Tuning an antibody Fv against a ParB/Sulfiredoxin domain protein

The target is a ParB/Sulfiredoxin domain-containing protein from unclassified Kyanoviridae, possibly a single domain of it: MMKILDKVTWINPNLCDPPHKVTHLEKFLELCDMFYTIGWDISKPPLLGYPIYKKIQLISGSHRWAAAVRANIKIPVIIYSYEQIYEIWGSDTWLLILDTAKNIKYN

The starting antibody Fv: VH: EVQLLESGGGLVQPGGSLRLSCAVSGITGSNFPVNWVRQAPGKGLEWIGIIWVNGETEYATWAKGRFTISRDNSKNTVYLQMNSLRAEDTAVYYCARLDSGFLRFFPLDLWGQGTLVTVSS VL: DIQMTQSPSSVSASVGDRVTITCQSSPSSDDLSVSWYQQKPGKAPKLLIYEASNLQSGVPSRFSGSGSGTDFTLTISSLQPEDFATYYCGGFYIYYRVQTFGGGTKVEIK

The modelled site has two sides. VH meets a largely hydrophobic helical patch around target Ile88 and Trp89, while VL covers the polar stretch from Ser60 to Arg64 and a nearby surface formed by Pro45, Pro46 and Leu48. Antibody residues carry a VH or VL label, unlabelled residues belong to the target, and numbering is sequential along each chain.

All structures and binding changes here are computed, with nothing measured at the bench. Each design is made from, and compared with, the best so far: the incumbent.

Design 1. With VL D31L/Y95S, computed binding goes down sharply. In the incumbent, VL Asp31 hydrogen bonds to Ser60, and VL Tyr95 rests against Met2, Pro45, Pro46 and Leu48. A leucine side chain cannot make that bond, and serine offers little of tyrosine's surface. The variant cannot be placed reliably on the target, and either replacement could be responsible.

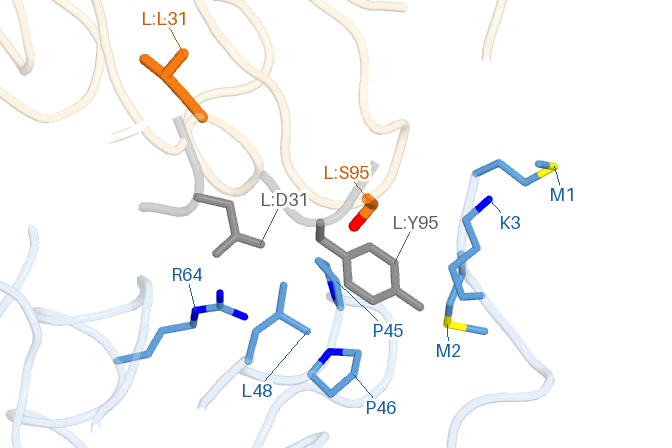
VL D31L/Y95S laid onto the earlier pose near Pro45, Pro46, Leu48 and Arg64, with old side chains gray, new ones orange and target residues blue. Only one of the repeated predictions is pictured each time, with dashes for its possible hydrogen bonds; the text goes by what most predictions agree on, which may be fewer bonds.

Design 2. Pairing VH S30R with VL S29I sends computed binding far down. The original serines only graze the target, VH Ser30 at Asp92 and VL Ser29 at Lys27. One or both sites may lack room for a larger residue, but there is no dependable model of the new complex to check.

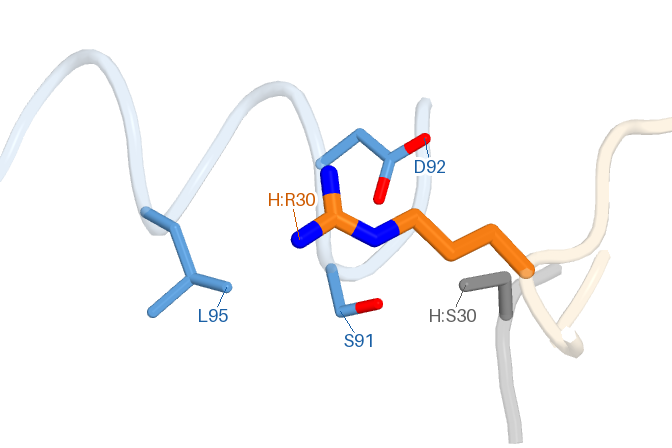
VH S30R beside Ser91, Asp92 and Leu95.

Design 3. Computed binding goes down with VH E58D and VL Y95Q. VL Gln95 gains hydrogen bonds to Ser60, Arg64 and the Pro46 backbone, but gives up tyrosine's packing against Met2 and Pro46. The shorter VH Asp58 loses a faint contact with Lys3. Polar groups must shed water to bond at an interface, so the new bonds may not repay the loss of the ring, though the two replacements are not separated.

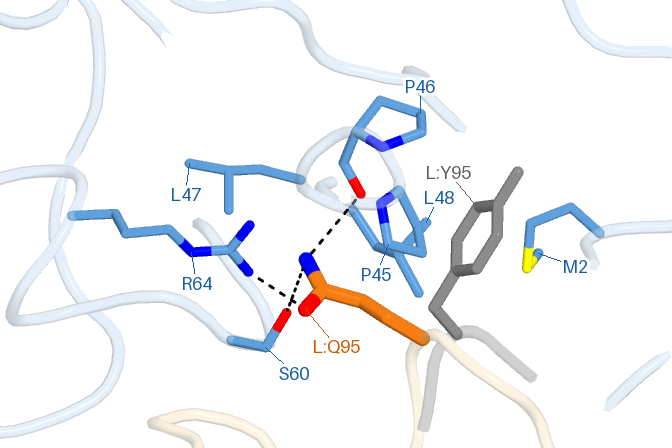
VL Y95Q among Pro45, Pro46, Leu48, Ser60 and Arg64.

Design 4. VL D31L alone takes computed binding steeply down, leaving no trustworthy placement on the target. This replacement is therefore enough to produce a fall like that of design 1. VL Asp31 bonds to Ser60 near the positively charged Arg64, a setting that probably suits a carboxylate much better than a hydrocarbon of similar size.

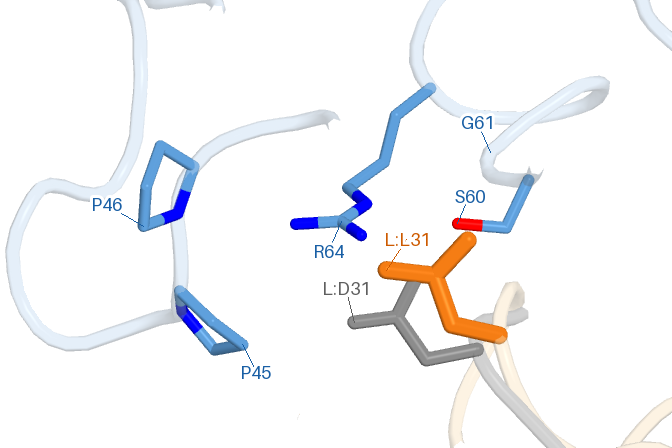
VL D31L laid onto the earlier pose beside Ser60, Gly61 and Arg64.

Design 5. VH F105N leaves computed binding about level. VH Phe105, in CDR-H3, has no consistent target partner, and asparagine merely brushes His20. The ring seems to contribute little in this background, and the starting Fv remains the incumbent.

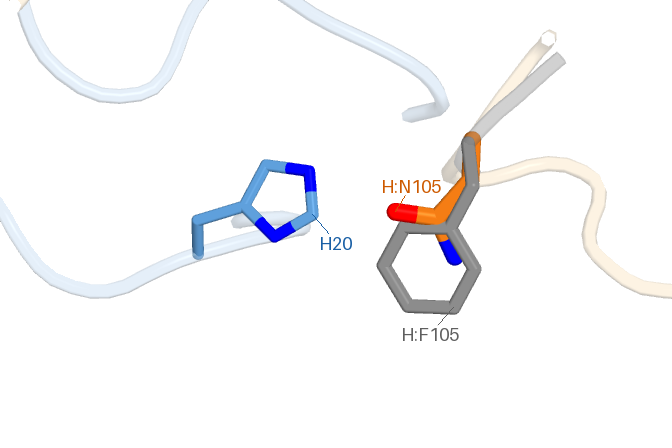
VH F105N next to His20.

Design 6. With VH V53A, computed binding goes up, giving a new incumbent. This CDR-H2 residue keeps its backbone hydrogen bond to Ile88 and its contact with Trp89, while shedding valine's packing against Ile88 and Gly90. Elsewhere, the VH Gly101 backbone gains a bond to Thr93. A smaller side chain may let the loops settle more comfortably against the helical patch.

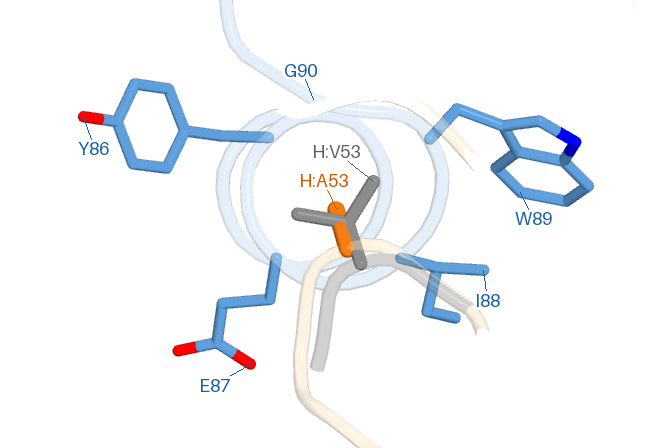
VH V53A beside Glu87, Ile88, Trp89 and Gly90.

Design 7. VL S29R brings computed binding down a long way. Serine lies at the edge of the interface by Lys27, and the arginine variant has no reliable bound arrangement. Repulsion between positive charges is plausible, although crowding would also fit the isoleucine in design 2.

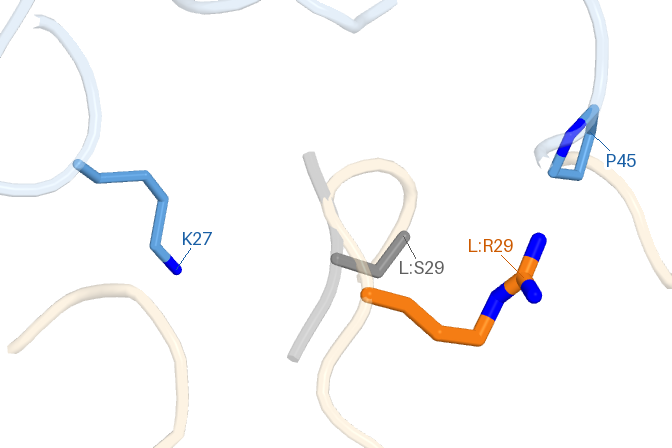
VL S29R near Lys27 and Pro45.

Design 8. Computed binding goes up with VH N31G/F32G, and both replacements join VH V53A in the incumbent. The old CDR-H1 residues only skim the stretch from Trp89 to Ser91, and the glycines make little contact themselves. Their neighbour VH Ser30, however, trades a hydrogen bond to Asp92 for backbone-mediated bonds with Ser91. Glycine's flexibility may allow that adjustment, but neither replacement can be credited alone.

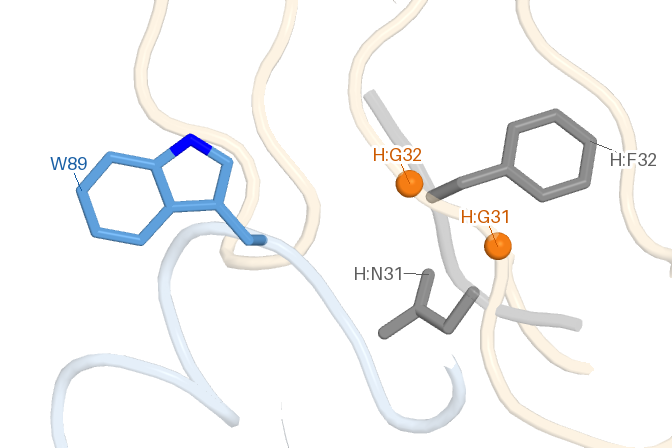
VH N31G/F32G next to Trp89.

Design 9. VL Y95W/R97F moves computed binding down. In CDR-L3, VL Trp95 retains tyrosine's contacts and reaches Ile78. VL Phe97 lies against Met1, Leu48 and Trp89, whereas arginine made only glancing contacts. Trp89 also gains packing from VH Phe106 and loses it from VH Ala53. These contacts do not readily explain the decline.

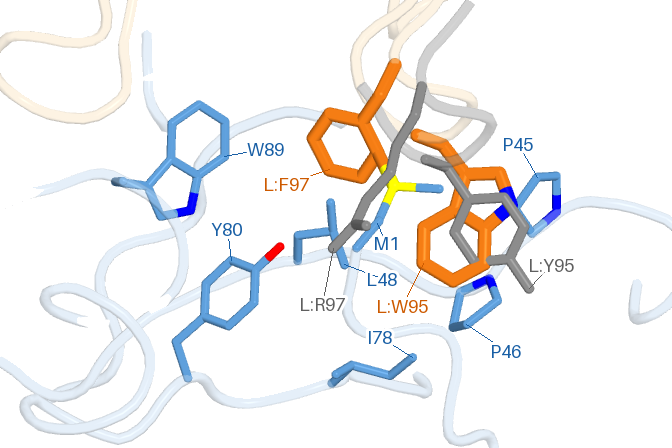
VL Y95W/R97F with Met1, Pro45, Pro46, Leu48, Ile78 and Trp89.

Design 10. With VL Y95I/R97E, computed binding goes down. VL Ile95 holds Pro45 and Leu48 but loses Pro46, while VL Glu97 engages Met1 and Met2, bonding to the latter's backbone. VL Asp31 exchanges its Ser60 bond for one to the Gly61 backbone, and VL Asp30 loses a salt bridge to Lys27. As in design 3, losing the aromatic ring may matter, but the second replacement clouds that reading.

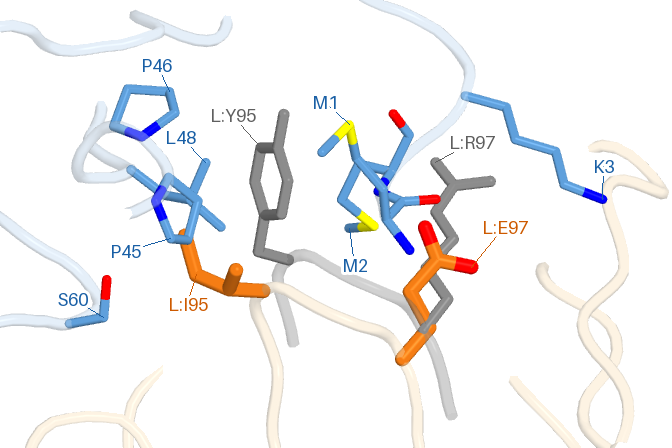
VL Y95I/R97E near Met1, Met2, Pro45, Pro46 and Leu48.

Design 11. VH S100M together with VL I94Y drives computed binding far down. VH Ser100 touches Trp89 and hydrogen bonds to Thr93, whereas methionine simply leans on Thr93. VL Tyr94 keeps isoleucine's contact with Ile59 but swaps Leu48 for Ser60, and VL Asp30 loses contacts with His63. Both replacements add bulk near the centre of the interface, so either could disturb the fit.

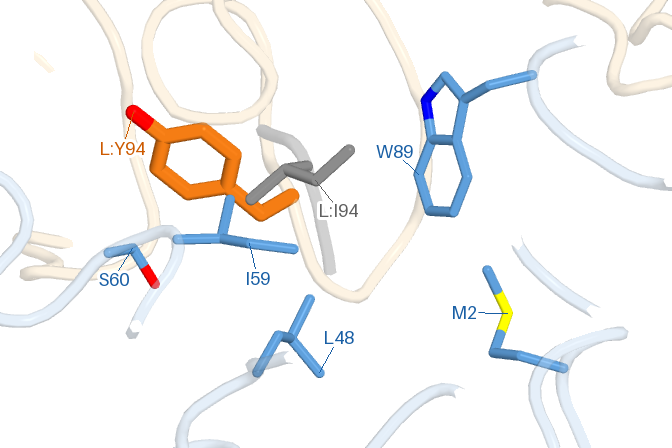
VL I94Y among Leu48, Ile59, Ser60 and Trp89.

Design 12. Computed binding goes down with VH W52L. The tryptophan in CDR-H2 spans Ile88 and Trp89, while leucine reaches only Ile88. Salt bridges from VL Asp30 to Lys27 and VL Asp31 to Arg64 also disappear. Hydrophobicity alone seems insufficient here, and the breadth of the ring probably counts.

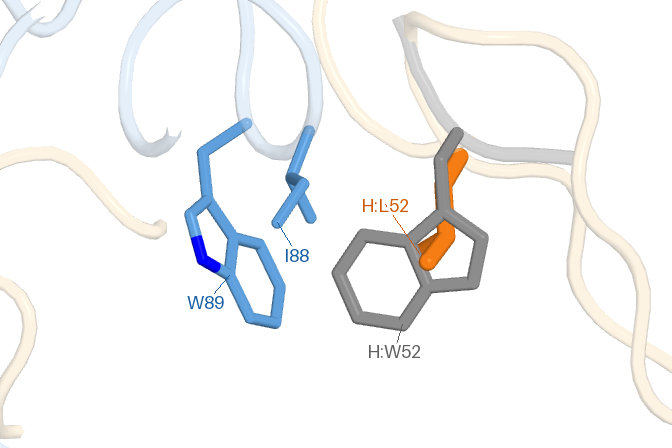
VH W52L beside Ile88 and Trp89.

Design 13. On its own, VL Y95W leaves computed binding essentially unchanged, so the incumbent stays. The larger ring adds Leu5 and Ile78 to tyrosine's partners, while the VH Gly101 bond to Thr93 and the VL Asp30 bridge to Lys27 are lost. Tryptophan is tolerated, which points to VL R97F, at least in that pairing, as the liability in design 9.

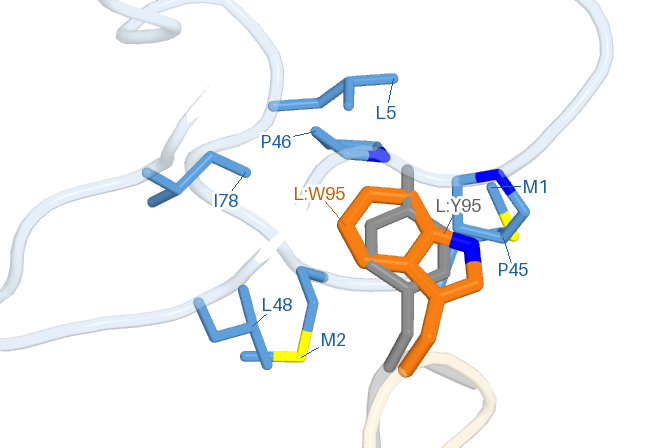
VL Y95W with Leu5, Pro45, Pro46, Leu48 and Ile78.

Design 14. With VH F102G and VL R97F, computed binding holds roughly steady, and neither is kept from this design. Removing the VH Phe102 ring gives up packing against Leu96, and VL Phe97 only grazes Leu48 and Trp89. Meanwhile, VH Arg104 switches its hydrogen bonding from Pro19 to His20, and VH Leu98 meets Trp89. Gains and losses may cancel.

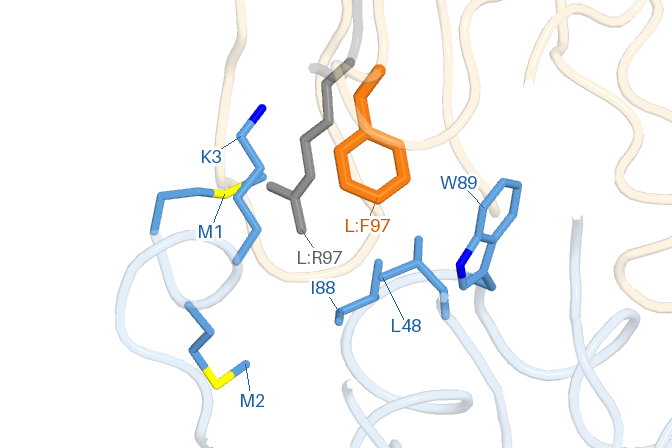
VL R97F near Met1, Leu48, Ile88 and Trp89.

Design 15. Combining VH F102G with VL Y95W sends computed binding up, and this becomes the incumbent. VL Trp95 covers Pro45, Pro46, Leu48 and Ile78. VH Gly102 again gives up close contact with Leu96, but His20 now receives hydrogen bonds from the VH Arg104 backbone and VL Glu51, plus packing from VH Phe105. Glycine may free CDR-H3 to approach His20. Since VL Y95W alone is neutral and VH F102G is never tested alone, the gain belongs to the pair.

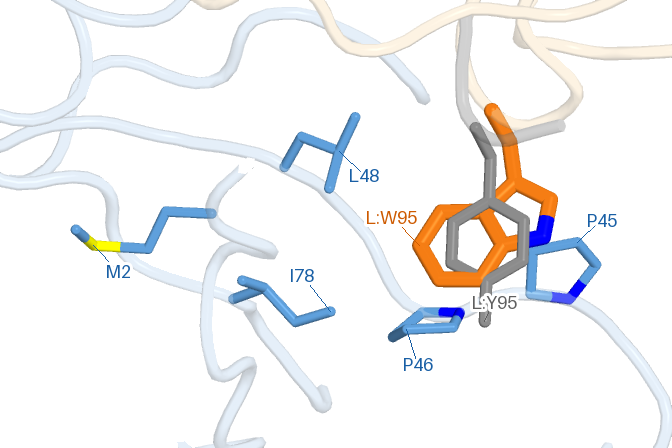
VL Y95W beside Met2, Pro45, Pro46, Leu48 and Ile78.

The best overall is design 15, carrying VH N31G/F32G/V53A/F102G and VL Y95W. Its interface is confidently predicted, and its computed binding is far above that of the start.

Its sequence: VH: EVQLLESGGGLVQPGGSLRLSCAVSGITGSGGPVNWVRQAPGKGLEWIGIIWANGETEYATWAKGRFTISRDNSKNTVYLQMNSLRAEDTAVYYCARLDSGGLRFFPLDLWGQGTLVTVSS VL: DIQMTQSPSSVSASVGDRVTITCQSSPSSDDLSVSWYQQKPGKAPKLLIYEASNLQSGVPSRFSGSGSGTDFTLTISSLQPEDFATYYCGGFYIWYRVQTFGGGTKVEIK

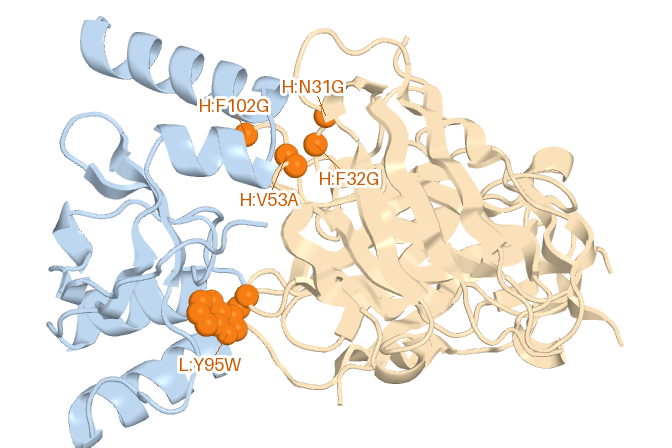
The final complex, with the target pale blue, the Fv pale orange and side chains that differ from the start as orange spheres.

So what does this target want? Around Ile88 and Trp89, the predictions favor a broad aromatic at VH 52 beside a small alanine at VH 53, with backbone hydrogen bonds securing CDR-H2. The best model also keeps VH Leu103 nestled among Tyr50, Ile59, Ile85, Trp89 and Ile97, and VL Asp30 bonded along Gly61 to Arg64, though neither position is varied. Next to Ser60 and Arg64, the predictions favor keeping aspartate at VL 31. Over Pro45, Pro46 and Leu48, they lean toward an aromatic at VL 95, with tryptophan doing best alongside glycine at VH 102. Paired glycines at VH 31 and 32 also help, perhaps by letting a neighbour make the contacts.

The predictions argue against leucine at VL 31 or VH 52, a bulky or positive residue at VL 29, and enlarging VH 100 and VL 94 together. They give no reason to replace VL Arg97. Extra contacts alone are a poor guide, and every gain in computed binding here includes making at least one VH side chain smaller.